Biochemist: The target is an acylphosphatase-like domain-containing protein from Bacteroidota, possibly just one domain of it, and the binder is a nanobody.

Target sequence: MTTCSMITFHRATYDDGFGFACMQAAYKLGICGRMDYSPFQGVTILAEGEEDNLSAFIDWIIQHAGYINHFSNQQLNRQPFNYKEFDIYRHTA

Starting nanobody: QVQLQESGGGLVQAGGSLRLSCAASGSDFSTYNMGWYRQAPGKEREFVAGITTTGIINYADSVKGRFTISRDNDTVYLQMNSLKPEDTAVYYCAAERPFTPENTERYLYWGQGTQVTVSS

Predicted structure:
Amino acid sequence: MTTCSMITFHRATYDDGFGFACMQAAYKLGICGRMDYSPFQGVTILAEGEEDNLSAFIDWIIQHAGYINHFSNQQLNRQPFNYKEFDIYRHTA
Amino acid sequence: QVQLQESGGGLVQAGGSLRLSCAASGSDFSTYNMGWYRQAPGKEREFVAGITTTGIINYADSVKGRFTISRDNDTVYLQMNSLKPEDTAVYYCAAERPFTPENTERYLYWGQGTQVTVSS
């Protein structure tokens, strides 16, 4: 069964390749979704996949994000978004 | 439609202070993240300060400790202290709807800008 989560946090650094590494981790775990970030809101990830794999992906984020603030993981009780891949969306500015 | 209008810019000597205001209309502004960007001639527009709908505040490193962002109903403010010539720029108010599962839009709404000039 596909599980959906919204993961949010602030990082001091976001130009250090974390986004690309996160995308590779998602791919290896069969996680689809998107990462968005902006100076206002920080990092937001919408992620979906099998429950155990999604849990592993979240653990990977915590282990590899370095120092982060305001971490939140909200499991969404909804139908899948049906993302076909994991993409990164940059804020404008 | 969200409309943003900046005020409070002007000419000030280095070490001085200015307070920018941004009046918002056309929507319930409490539901938007708000902030300030600036653009000096020949440079790209850069983030200065932001405040989220939940009160989380973030500053660019170059202004930390000198600038303070706040908000009040339909208005967002930027208190600028200890101003330096390198702070000279057009300052833009900006707004965005929070990213949520229901709203994945990444569009920023912009004001028209207010000039801040810091002389030495």

Where is the site?

Structural biologist: It spans target strands bearing Met6, Arg34, Asp36, Thr44 and Leu46, the loop from Ser38 to Gln41, and other loop residues including His10, Phe81 and His91. Numbering is sequential along each chain, not an antibody scheme. All structures and binding outcomes here are computed predictions rather than measurements. Each variant is built on and compared with the best design so far, the template.

Biochemist: The binder's Pro101, in CDR3, rests against target Met6, Leu46, Leu76 and Phe81. How does P101N alter the interaction?

Structural biologist: The predicted interaction is greatly diminished, and the binder cannot be placed reliably. Asparagine probably suits this hydrophobic patch poorly, and it lacks proline's hold on the loop's shape.

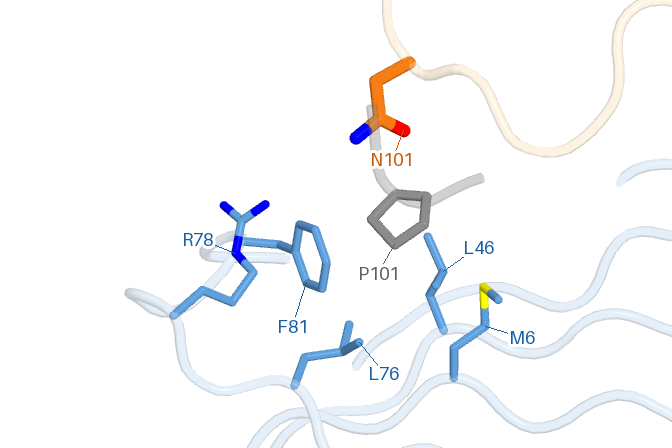
P101N laid onto the template's pose near target Met6, Leu46, Leu76 and Phe81, with the old side chain gray, the new one orange and target residues blue. The close-ups each come from a single predicted structure, whose polar contacts are dashed; some don't hold up in repeat predictions, and the text doesn't count them.

Biochemist: Met34 in the binder's CDR1 only grazes target Phe40. Tighter or looser after M34R?

Structural biologist: Tighter, as modelled, so this becomes the template. The arginine also just brushes Phe40, so the contacts don't explain the gain.

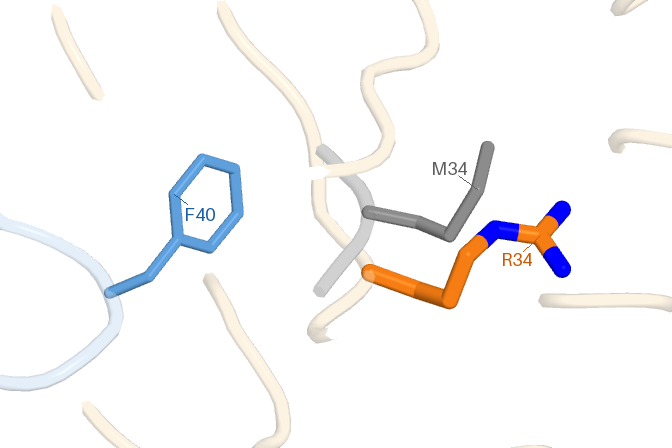
M34R beside target Phe40.

Biochemist: Phe99 in CDR3 lies against the target's Arg34, Asp36, Thr44 and Leu46, and its backbone hydrogen-bonds to Gln41. Does F99L improve binding, or is it a liability?

Structural biologist: It's a predicted liability. Leucine loses target Arg34 but keeps the rest, while binder Trp110 picks up target Ala93. Its shape may fit this strand surface less well.

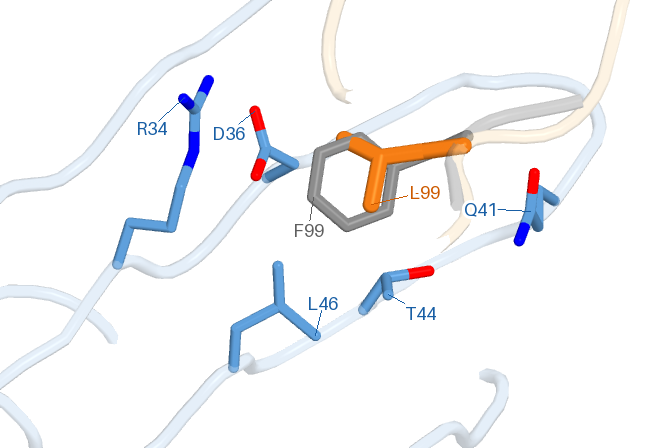
F99L with target Arg34, Asp36, Gln41, Thr44 and Leu46.

Biochemist: Asn33 in CDR1 touches target Phe40 and hydrogen-bonds to Gln41. True or false: N33S changes binding very little.

Structural biologist: False; predicted binding deteriorates. Serine still meets Phe40 but loses the bond, probably because it is too short. New bonds to Gln41 from binder Glu96 and the backbone of Arg97 apparently don't compensate.

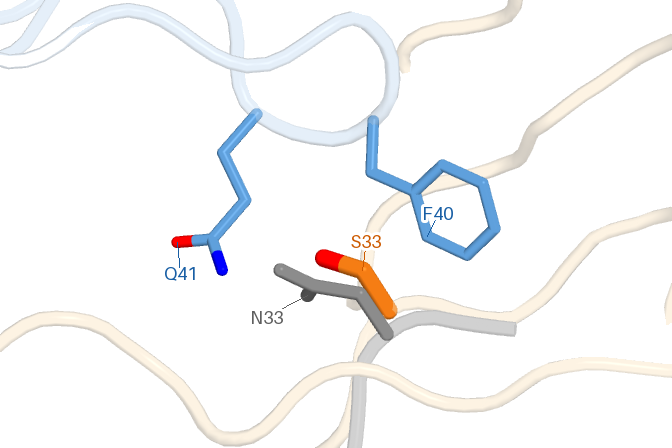
N33S with target Phe40 and Gln41.

Biochemist: Back to Pro101, on the patch around target Leu46 and Phe81. Is P101F an improvement?

Structural biologist: No, a large predicted regression, with no trustworthy pose. Hydrophobicity alone seems insufficient; the compact ring or its backbone restraint may be what counts.

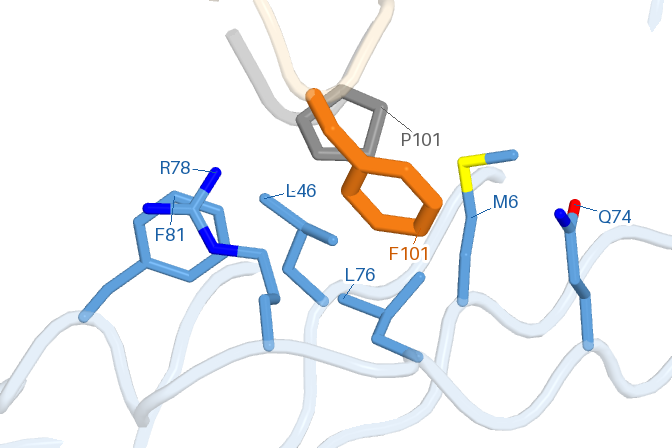
P101F among target Met6, Leu46, Gln74, Leu76, Arg78 and Phe81.

Biochemist: Gly50 in CDR2 makes only glancing contact with target Phe40. What does G50Q do to the interaction?

Structural biologist: It is expected to weaken it severely, and the complex becomes uncertain. Having no side chain here may be what leaves room for the target's loop.

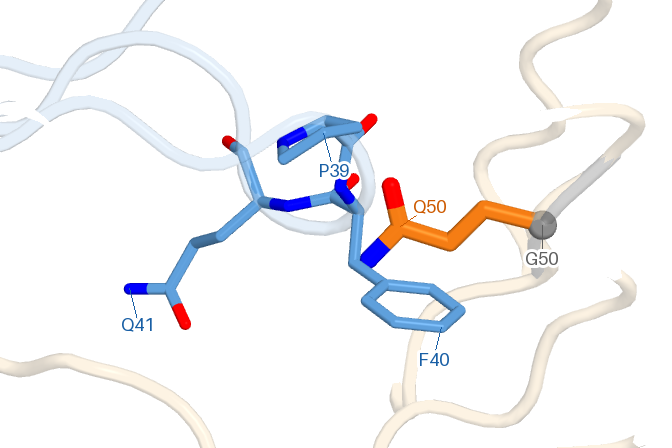
G50Q laid onto the template's pose beside target Pro39, Phe40 and Gln41.

Biochemist: In this template, CDR3's Arg106 leans on target His91 and hydrogen-bonds to the backbone of His91 and Ala93. Tighter or looser with R106L?

Structural biologist: Looser, by prediction. Leucine keeps touching His91, but its side chain cannot hydrogen-bond and seems to offer nothing in exchange.

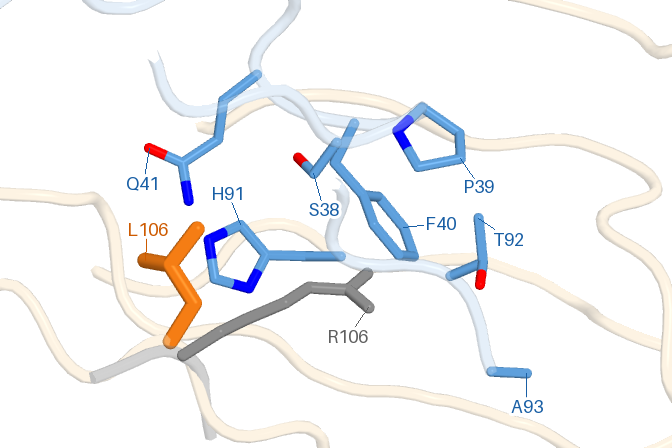
R106L near target Ser38, Pro39, His91 and Ala93.

Biochemist: Asn58 in CDR2 hydrogen-bonds to the backbone of target Pro39. Is N58M a help or a liability?

Structural biologist: A serious liability in the prediction, which settles on no dependable pose. Methionine is longer and lacks the amide, so it probably fits poorly against the loop's polar backbone.

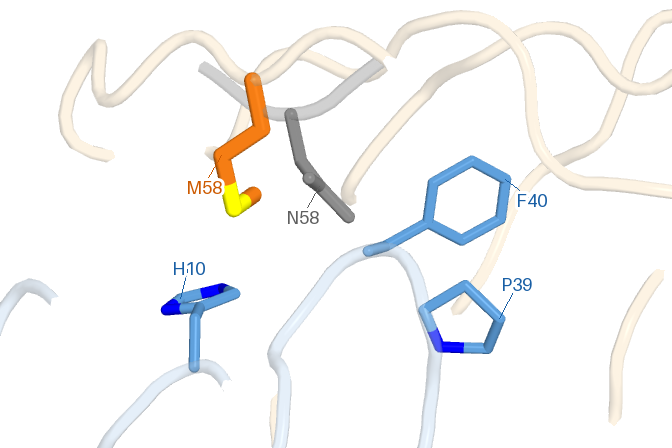
N58M with target His10, Pro39 and Phe40.

Biochemist: Gly35 in CDR1 hardly reaches target Phe40. True or false: G35H makes little difference.

Structural biologist: False; computed binding deteriorates sharply, and the binder's placement is unreliable. A ring here plausibly takes space that Phe40 needs.

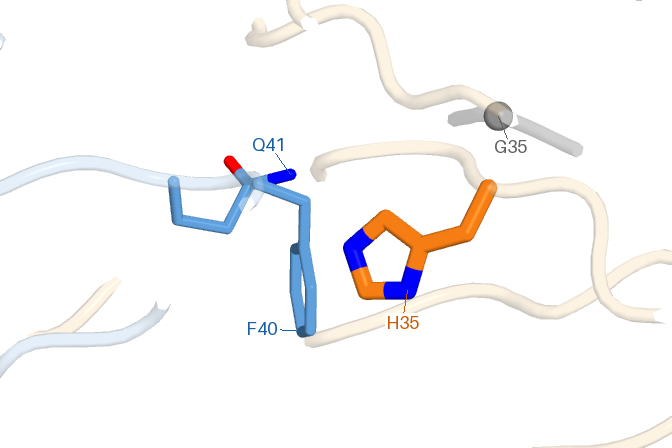
G35H beside target Phe40 and Gln41.

Biochemist: The template still has Phe99, spanning target Arg34, Asp36, Thr44 and Leu46 and bonding to Gln41. Does F99I represent an improvement?

Structural biologist: Yes, a predicted improvement, and it is carried forward. Isoleucine keeps only the Asp36 contact and the backbone bond to Gln41, and binder Asn58 loses its bond to target Pro39, so contacts don't account for it. Unlike leucine, isoleucine branches next to the backbone, which might steady the loop.

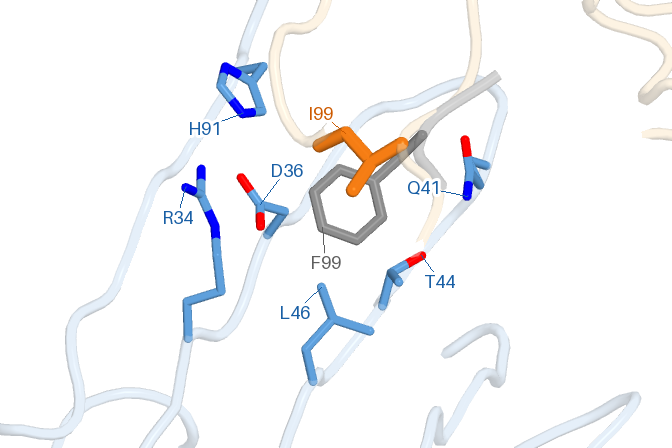
F99I with target Arg34, Asp36, Gln41, Thr44, Leu46 and His91.

Biochemist: Binder Asn58 now hydrogen-bonds to target His10 and the backbone of Phe40. How does N58Y affect the interaction?

Structural biologist: The modelled interaction is much diminished. Tyrosine lies against His10 but makes neither bond. Binder Ile56 loses His10, and Ile99 loses its bond to target Gln41 while gaining Thr44. Together with methionine, this suggests the position needs something small and polar.

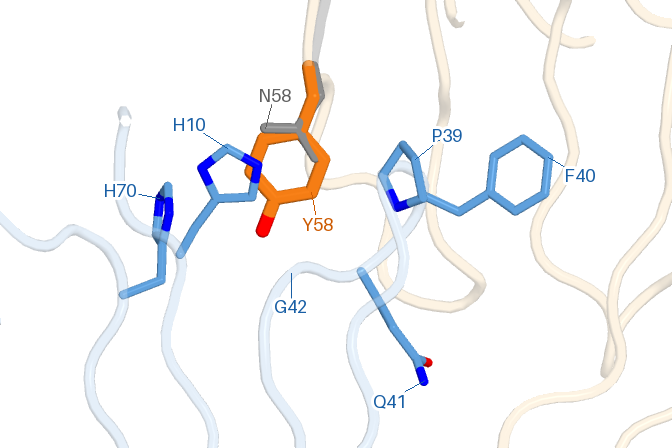
N58Y near target His10, Pro39, Phe40, Gln41 and His70.

Biochemist: Ile56 in CDR2 sits against target His10 and His70. Tighter or looser after I56M?

Structural biologist: Neither, really, in the prediction, so isoleucine stays. Methionine meets the same histidines, suggesting some freedom in hydrophobic shape. Binder Ile99 loses its backbone bond to target Gln41 at no evident cost.

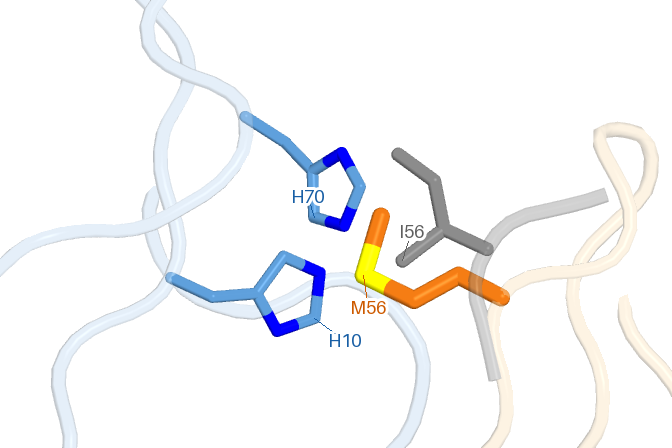
I56M with target His10 and His70.

Biochemist: Pro101 still nestles among target Met6, Leu46, Leu76 and Phe81. Does P101V improve binding or hurt it?

Structural biologist: It is predicted to hurt badly, leaving no credible pose. Valine is hydrophobic and close to proline in size, which points to the ring and its fixed backbone geometry as the likely requirement.

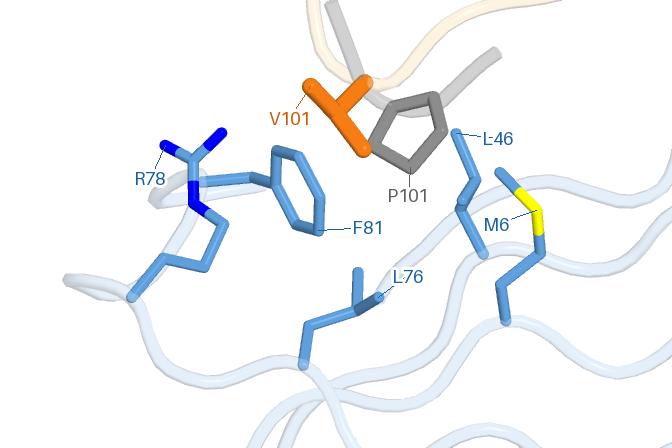
P101V among target Met6, Leu46, Leu76, Arg78 and Phe81.

Biochemist: Binder Ile99 contacts target Asp36 and bonds through its backbone to Gln41. True or false: I99P leaves binding much as it is.

Structural biologist: False; predicted binding falls steeply, and the pose shifts. Proline touches Thr44 instead, and binder Thr104 meets target Leu46 and Phe81. Binder Asn58 trades its bonds to His10 and Phe40 for one to Pro39, and Glu96 loses its bond to target Ser38. Proline has no backbone NH and probably bends CDR3 unfavorably here.

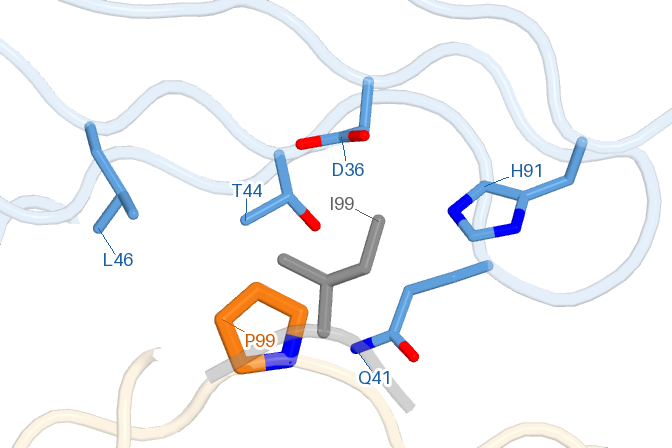
I99P with target Asp36, Gln41, Thr44, Leu46 and His91.

Biochemist: Return to binder Gly35, at the fringe of target Phe40. Is G35Y an improvement?

Structural biologist: No, a major computed regression, without a reliable complex. As with histidine, there is probably no room for the ring.

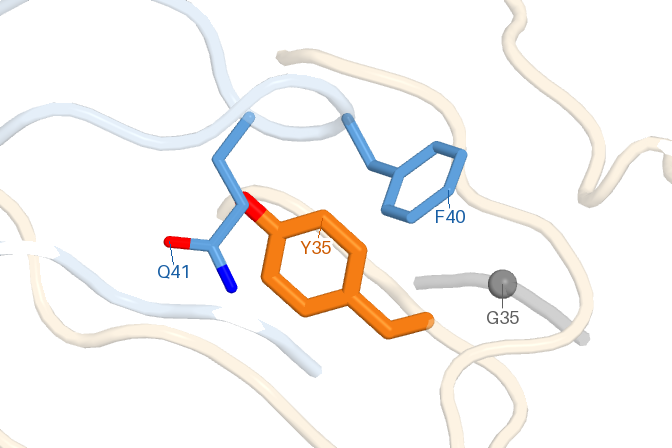
G35Y beside target Phe40 and Gln41.

Biochemist: Binder Arg106 now touches target His91 and hydrogen-bonds to the backbone of Ala93. How does R106F alter the interaction?

Structural biologist: The predicted interaction is enhanced, and this becomes the template. Phenylalanine contacts both Ser38 and His91; its flat ring may cover enough surface to repay the lost bond, where leucine could not. The interface also rearranges, so the gain may be partly indirect. Binder Tyr37 now touches target Pro39 and bonds to its backbone, and Asn33 regains a bond to Gln41. Meanwhile binder Phe47 loses Pro39, Ile56 loses His10, and Asn58 loses its bond to Phe40.

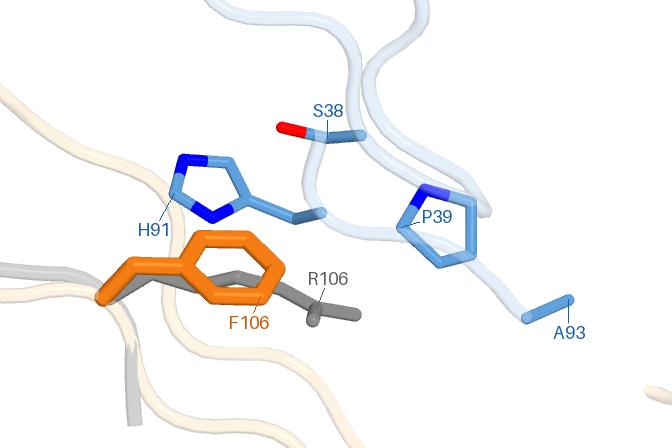
R106F with target Ser38, Pro39, His91 and Ala93.

Biochemist: In this template, Ile99 lies across the target's Arg34, Asp36, Thr44 and Leu46. Tighter or looser after I99R?

Structural biologist: Much looser, as modelled. Arginine keeps Asp36 and Thr44 and hydrogen-bonds to His91 and, through its backbone, Gln41, but it loses Arg34 and Leu46. Binder Tyr37 lets go of Pro39 and Asn58 of His10, as Phe47 and Ile56 return to them. A long, positive side chain may sit poorly near the target's Arg34, despite the neighboring Asp36.

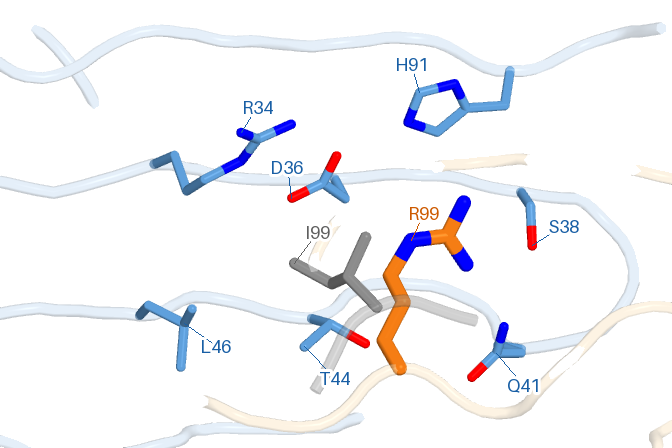
I99R with target Arg34, Asp36, Ser38, Gln41, Thr44, Leu46 and His91.

Biochemist: Which design comes out best overall?

Structural biologist: The one carrying M34R, F99I and R106F. It is predicted to bind far better than the start, with a confidently modelled interface.

Final nanobody: QVQLQESGGGLVQAGGSLRLSCAASGSDFSTYNRGWYRQAPGKEREFVAGITTTGIINYADSVKGRFTISRDNDTVYLQMNSLKPEDTAVYYCAAERPITPENTEFYLYWGQGTQVTVSS

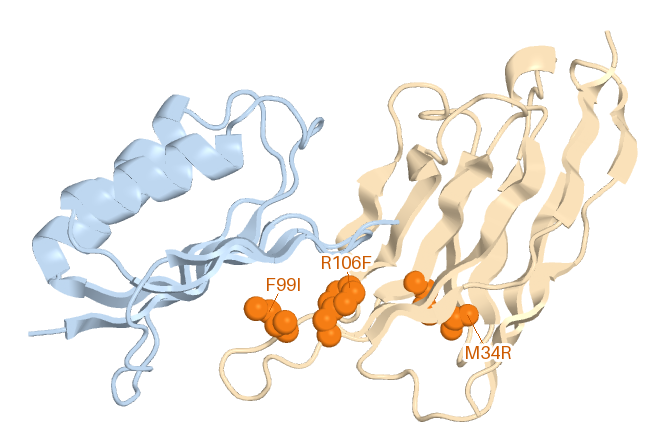
The final complex, with the target pale blue, the binder pale orange and the side chains that differ from the start as orange spheres.

Biochemist: So what does this target want from a binder?

Structural biologist: The predictions favor a close fit around the target's Ser38 to Gln41 loop. Binder Tyr37, Phe47, Ala94 and Glu96 surround Phe40, while Asn33 and Glu96 hydrogen-bond to Gln41, though of these only position 33 is probed. Glycine is favored at binder positions 35 and 50, apparently to leave space, and asparagine at 33 and 58. Position 56 accepts isoleucine or methionine, and arginine beats methionine at 34 for no visible reason.

In CDR3, they favor proline at 101 against the target's Met6, Leu46, Leu76 and Phe81, isoleucine at 99 across the strands, and an aromatic ring at 106 beside Ser38 and His91. They argue against replacing Pro101, adding bulk at 35, 50 or 58, shortening Asn33, using leucine at 99 or 106, and putting proline or arginine at 99.